Designing an antibody Fv against a phage gp6-like connector protein

The target is a phage gp6-like head-tail connector protein from Clostridium perfringens.

Target sequence: MELEEIIELVGAYEEDKNYIKIVKDAVVEELKELIPNFDENKLTSRQKLIMLTFIQHFYDNKELFENNKTYMKTSINSMLIKEMFRSKP

Its site is mostly helical, with greasy residues such as Leu49, Ile50 and Leu52 beside polar Thr53, Gln56, His57 and Asp60. An adjoining loop presents Gly11, Tyr13 and Glu15. The binder is an antibody Fv, numbered sequentially along each chain.

Starting design: VH: EVKLHQSGAELVNPGASVKISCKAPGYSEILLKAEWVKQRPGHGLEWIGEILPLFGTTNYNEKFKDKATFTADTSSNTAYMQLSSLTSDDSAVYYCAKVYIRYWGQGTTVTVSS VL: DIELTQSPSSMYASLGERVTITCKASQDIESRLNWFQQKPGKSPKTLIYHTKKLMDGVPSRFSGSGSGQDYSLIISSLEFEDMGIYYCLQDSHLPYTFGGGTKLELK

All structures here are computed, not measured, so every effect on binding is a prediction. Each design is compared with the working design, the best one so far.

1. What follows from heavy-chain Ile30→Ala and Leu32→Met, together with light-chain Arg32→Pro? Result: The set is computed to be strongly unfavorable. In the starting design, heavy-chain Ile30 rests on the target's Lys48 and Leu52, and heavy-chain Leu32 on its Val10, Leu52 and Gln56. Light-chain Arg32 only grazes target Tyr13. Alanine offers less greasy surface and proline constrains a loop, but the variant has no reliable placement, so the cause stays open.

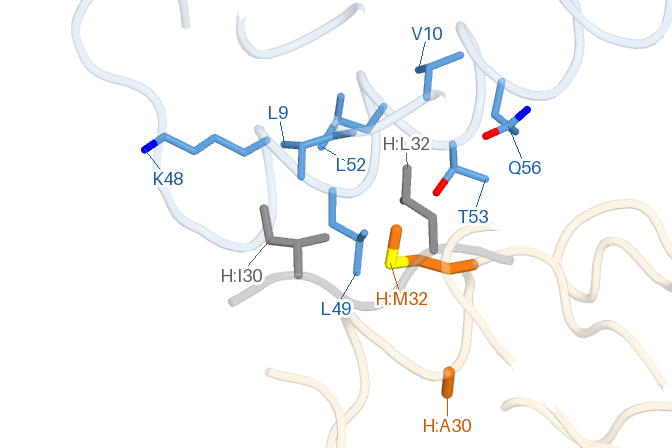
Heavy-chain Leu32→Met and Ile30→Ala near target Val10, Lys48, Leu52 and Gln56, with old side chains gray, new ones orange and target residues blue. In every panel, a dashed line is a polar contact in that particular model; the text follows the consensus of the predictions, so the two can differ.

2. How does the binder fare with heavy-chain Leu54→Tyr and Tyr103→Leu, plus light-chain Tyr49→Met? Result: These replacements are predicted to diminish binding sharply. Heavy-chain Leu54 ordinarily lies against target Leu49, Ile50 and Thr53, while heavy-chain Tyr103 brushes target Glu8 and light-chain Tyr49 meets target Tyr13. Crowding the helix or giving up an aromatic pairing might matter, but the model finds no convincing pose that could tell us.

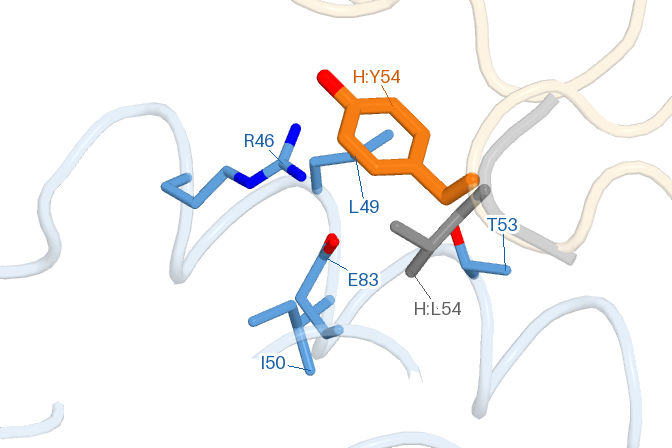
Heavy-chain Leu54→Tyr, laid onto the earlier design's pose, near target Leu49, Ile50 and Thr53.

3. What about heavy-chain Ile30→Glu and Leu54→Thr, with light-chain Arg32→Tyr? Result: The combination is computed to be highly unfavorable. The heavy-chain replacements put charged or polar groups where hydrocarbon covered target Leu52, Leu49 and Ile50, which plausibly suits that surface poorly. The light-chain replacement alters a marginal contact with target Tyr13. With the pose uncertain, none can be singled out.

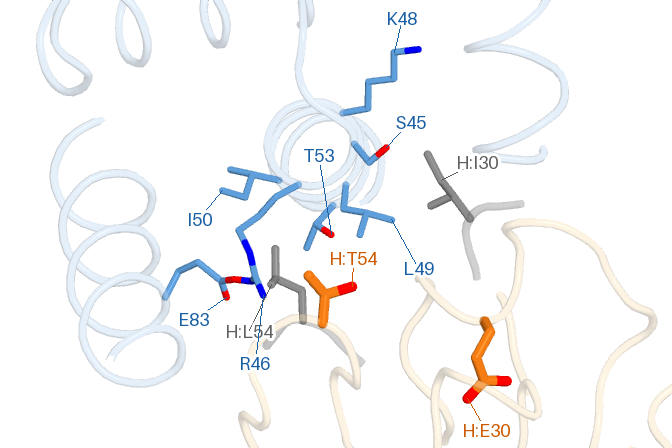
Heavy-chain Leu54→Thr and Ile30→Glu near target Lys48, Leu49, Ile50 and Thr53.

4. What does heavy-chain Ile30→Tyr do alone? Result: A large loss of binding is predicted. Isoleucine's packing against target Lys48 and Leu52 gives way to a complex that cannot be modeled with confidence. Perhaps the ring is hard to accommodate among these particular neighbors, though there are no new contacts to check.

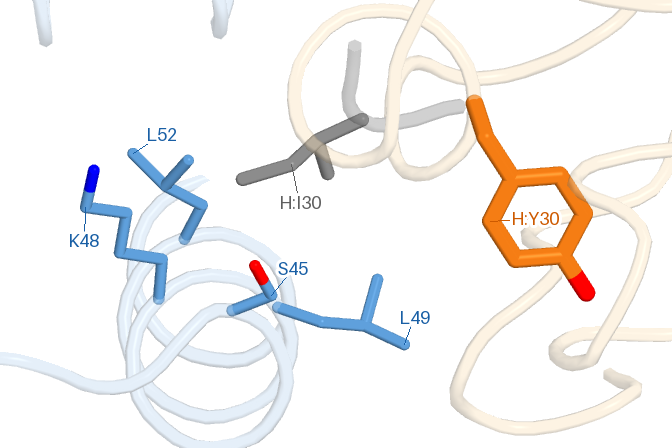
Heavy-chain Ile30→Tyr, laid onto the earlier design's pose, near target Lys48, Leu49 and Leu52.

5. Suppose we combine heavy-chain Val99→Ala and Arg102→Lys with light-chain Arg32→Ile? Result: This design is predicted to diminish binding greatly. In CDR-H3, Val99 skims target Glu8, Leu9 and Gly11, and Arg102 hydrogen-bonds to that glycine's backbone. Lysine keeps the charge but lacks arginine's broad array of hydrogen-bond donors. That is only a possible cause, since the replacements come together and yield no dependable pose. The starting design remains the working design.

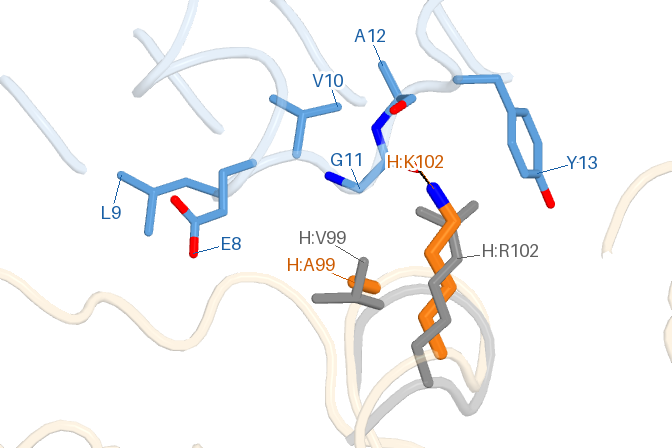
Heavy-chain Arg102→Lys and Val99→Ala beside the target stretch from Glu8 to Tyr13.

6. What is the effect of heavy-chain Thr57→Ile? Result: It is predicted to boost binding. This CDR-H2 threonine has no lasting contact with the target, whereas isoleucine packs against target His57 and Met79. Swapping a hydroxyl for more hydrocarbon probably suits the ring face and the methionine.

The neighbors adjust too. Heavy-chain Leu52 gains target Gln56 and His57, while heavy-chain Phe55 leaves that histidine. Heavy-chain Ile30 loosens from target Lys48 and Leu52, and heavy-chain Glu50 comes near the like-charged target Asp60. Ile57 is carried forward in the new working design.

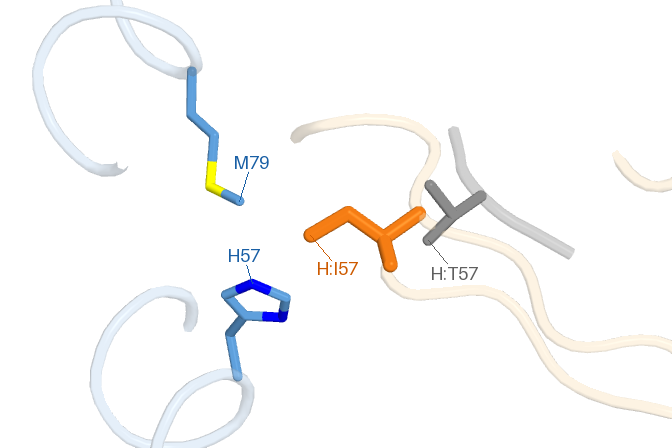
Heavy-chain Thr57→Ile beside target His57 and Met79.

7. Where do heavy-chain Ile30→Tyr, Phe55→Leu and Val99→Asn take us? Result: Together they are computed to be favorable. Where Ile30 makes only glancing contact, Tyr30 lies across target Leu9, Lys48, Leu49 and Leu52. Leu55 keeps target Thr53 and Phe54, trading Met79 and Glu83 for His57. Asn99 turns valine's faint contact into a hydrogen bond to the backbone of target Glu8 and packing on Gly11.

Elsewhere, heavy-chain Lys33 gains target Gln56, heavy-chain Leu54 reaches target Met79, and heavy-chain Thr74 hydrogen-bonds to target Arg46. The like-charge approach to target Asp60 disappears, though some packing on Thr53 goes too. All these replacements enter the working design, and they share the credit. Tyr30 was strongly unfavorable alone in design 4, so its effect appears to depend on its surroundings.

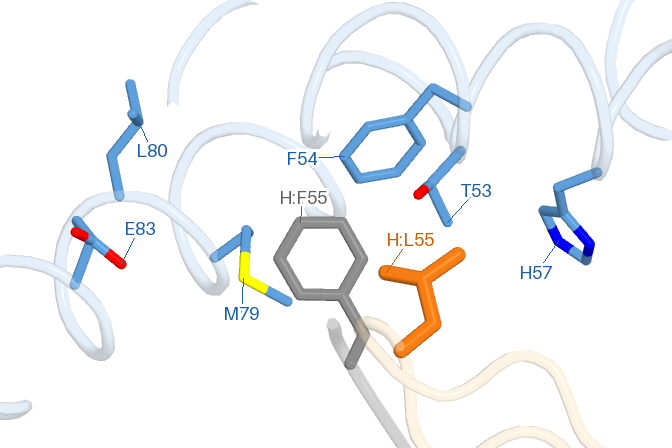
Heavy-chain Phe55→Leu near target Thr53, Phe54, His57 and Met79.

8. What comes of heavy-chain Ser28→Asp, with light-chain Leu33→Phe and Lys52→Ser? Result: Predicted binding is essentially unchanged. None of these positions holds the target steadily before or after, which probably explains the indifference. Light-chain His50 gains a hydrogen bond to target Glu15, while heavy-chain Lys33 slips off target Gln56. The replacements are not kept.

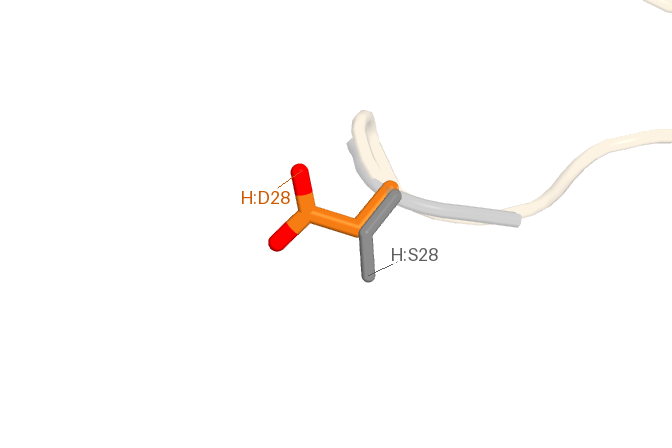
Heavy-chain Ser28→Asp, with no target residue close enough to be drawn.

9. How does heavy-chain Arg102→Val play out? Result: The replacement is computed to be unfavorable. Valine's short, nonpolar side chain cannot supply arginine's hydrogen bond to the backbone of target Gly11, and it finds no stable contact instead. Heavy-chain Asn99 also loses its packing on that glycine, and heavy-chain Leu32 and Lys33 lose target Gln56. The arginine seems to steady more than its own corner, and it stays.

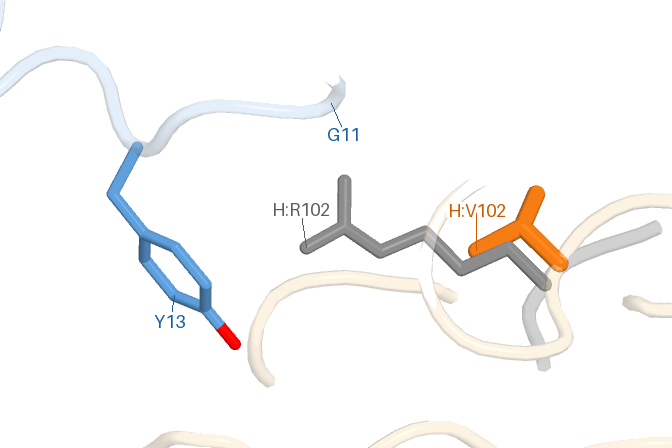
Heavy-chain Arg102→Val near target Gly11 and Tyr13.

10. What if heavy-chain Leu32→Phe and Leu54→Phe accompany light-chain Arg32→Lys? Result: The set is predicted to diminish binding severely. Heavy-chain Phe32 retains leucine's partners, target Leu9, Val10, Leu52 and Gln56, and light-chain Lys32 still meets target Tyr13. Heavy-chain Phe54 keeps target Leu49, Thr53 and Met79 but exchanges Ile50 for the charged Arg46 and Glu83. Heavy-chain Thr74 leaves target Leu49 and gains a hydrogen bond to Arg86. The rings may fit the helical surface less well than leucines, but the contacts hardly explain so large a loss.

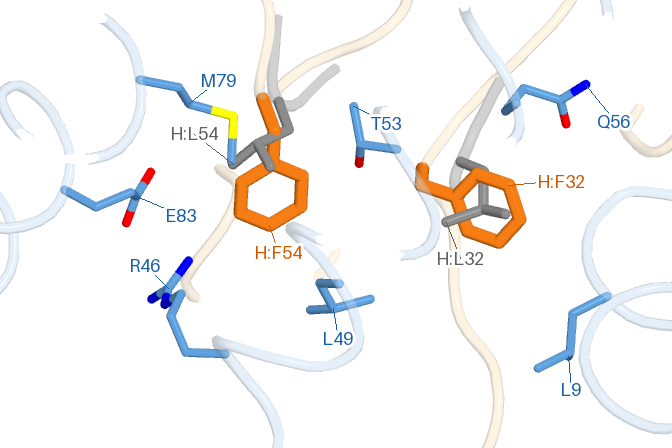
Heavy-chain Leu54→Phe and Leu32→Phe near target Leu9, Arg46, Leu49, Thr53, Gln56 and Glu83.

11. What happens with heavy-chain Tyr30→Lys? Result: Binding is predicted to diminish. Lysine keeps target Leu49 but gives up Leu9, Lys48 and Leu52. A slender, charged chain probably covers these leucines less well than the ring does in this design, and target Lys48 may repel it. Heavy-chain Leu32 and Lys33 also lose target Gln56, and heavy-chain Thr74 loses its bond to target Arg46. A new hydrogen bond from light-chain Asp91 to target Tyr13 does not make up the difference, so Tyr30 stays.

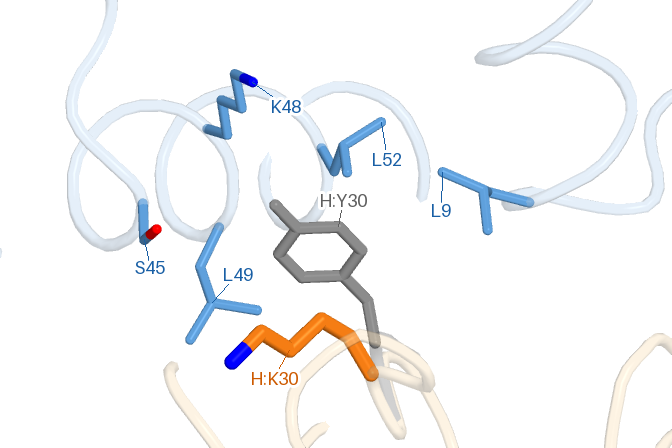
Heavy-chain Tyr30→Lys near target Leu9, Lys48, Leu49 and Leu52.

12. How do heavy-chain Leu52→Thr, Asn99→Trp and Arg102→Thr act together? Result: They are computed to be unfavorable. Trp99 preserves asparagine's contacts, adding packing on target Glu8 and a hydrogen bond to the backbone of Leu9. But Thr52 abandons target His57 and merely grazes Thr53, and Thr102 loses the bond to target Gly11, as valine did. Light-chain His50 picks up a bond to that glycine, while heavy-chain Leu54 and Thr74 come off target Leu49. The losses seem to outweigh the gains, leaving tryptophan's own worth unknown and the working design unchanged.

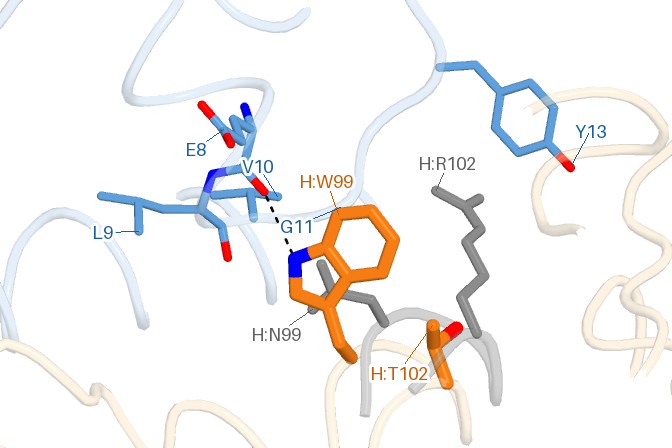
Heavy-chain Asn99→Trp and Arg102→Thr near target Glu8, Leu9, Gly11 and Tyr13.

13. What should we expect from light-chain Glu30→Asp? Result: The replacement is computed to be neutral. It shortens a CDR-L1 side chain while keeping its charge, and neither version has a persistent target contact. The working design retains glutamate.

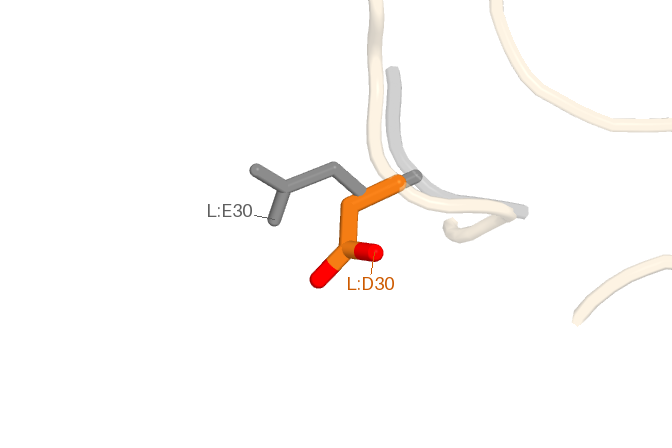
Light-chain Glu30→Asp, with no target residue near enough to be drawn.

14. What does light-chain His50→Phe bring? Result: It is predicted to diminish binding. Phenylalanine keeps histidine's packing on target Tyr13 and adds Glu15. Light-chain Asp91 gains a hydrogen bond to that tyrosine, while heavy-chain Leu32 loses target Gln56. Histidine can hydrogen-bond to target Glu15, as in the starting design and design 8, so a nonpolar ring may be a poorer neighbor for the carboxylate. His50 is retained.

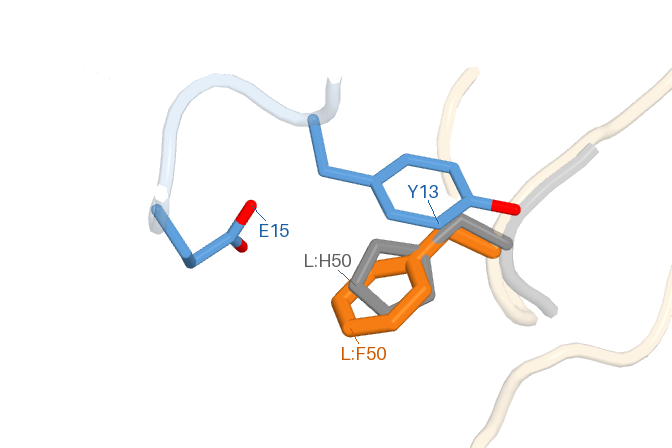
Light-chain His50→Phe beside target Tyr13 and Glu15.

15. How does the binder respond to light-chain Arg32→Thr? Result: Predicted binding stays about the same. In the working design this arginine packs on target Tyr13, which the shorter threonine only brushes, and heavy-chain Lys33 loses target Gln56. These contacts appear dispensable here, but the replacement brings no gain and is not adopted.

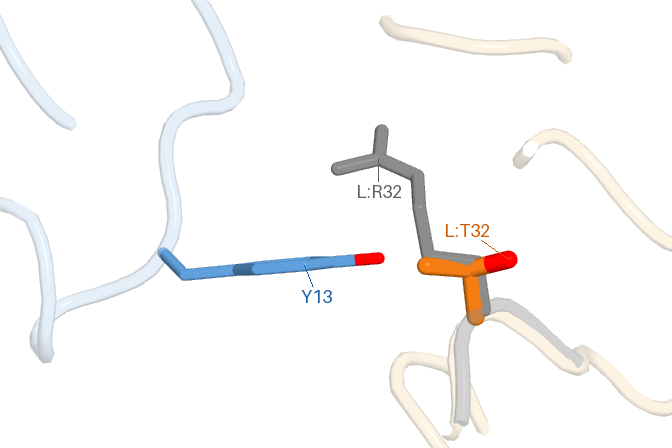
Light-chain Arg32→Thr beside target Tyr13.

The best overall is design 7, carrying heavy-chain Ile30→Tyr, Phe55→Leu, Thr57→Ile and Val99→Asn. Its modeled interface is confident, and it is predicted to bind far better than the starting design.

Final design: VH: EVKLHQSGAELVNPGASVKISCKAPGYSEYLLKAEWVKQRPGHGLEWIGEILPLLGITNYNEKFKDKATFTADTSSNTAYMQLSSLTSDDSAVYYCAKNYIRYWGQGTTVTVSS VL: DIELTQSPSSMYASLGERVTITCKASQDIESRLNWFQQKPGKSPKTLIYHTKKLMDGVPSRFSGSGSGQDYSLIISSLEFEDMGIYYCLQDSHLPYTFGGGTKLELK

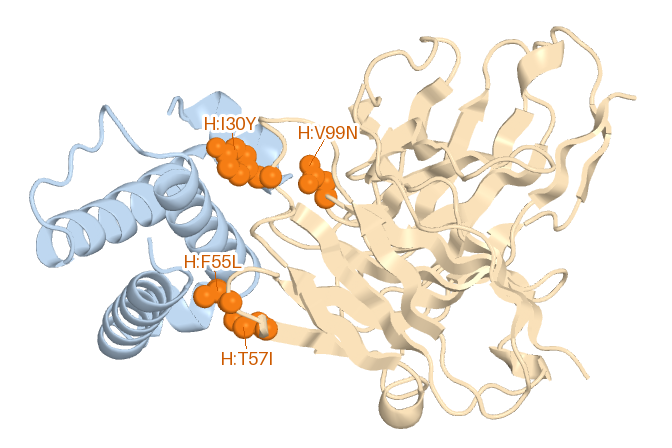
The whole final complex, with the target pale blue, the binder pale orange and side chains that differ from the start as orange spheres.

What does this target want from a binder? On its helical surface, the predictions favor hydrophobic cover: heavy-chain Leu32, Leu52, Leu54, Leu55 and Ile57, spread from target Leu9 and Leu49 to His57 and Met79. Isoleucine at heavy-chain 57 is the one gain shown in isolation. Tyrosine at heavy-chain 30 is favored in the company of Leu55, Ile57 and Asn99, but not alone in the starting design.

Around that cover, they favor polar partners. Heavy-chain Asn99 and Arg102 hydrogen-bond to the target backbone at Glu8 and Gly11. Heavy-chain Lys33 and Tyr100 engage target Asp60, heavy-chain Thr74 binds target Arg46, and light-chain Lys53 pairs with target Glu15, although these pairings are never varied directly. Light-chain Tyr49 and His50 supply rings against target Tyr13.

The predictions argue against lysine at heavy-chain 30, a short side chain at heavy-chain 102 and phenylalanine at light-chain 50. Replacing heavy-chain Leu32 or Leu54 also looks risky, though that evidence comes only from combined replacements. Changes at positions that neither touch the target nor come to reach it offer no predicted gain.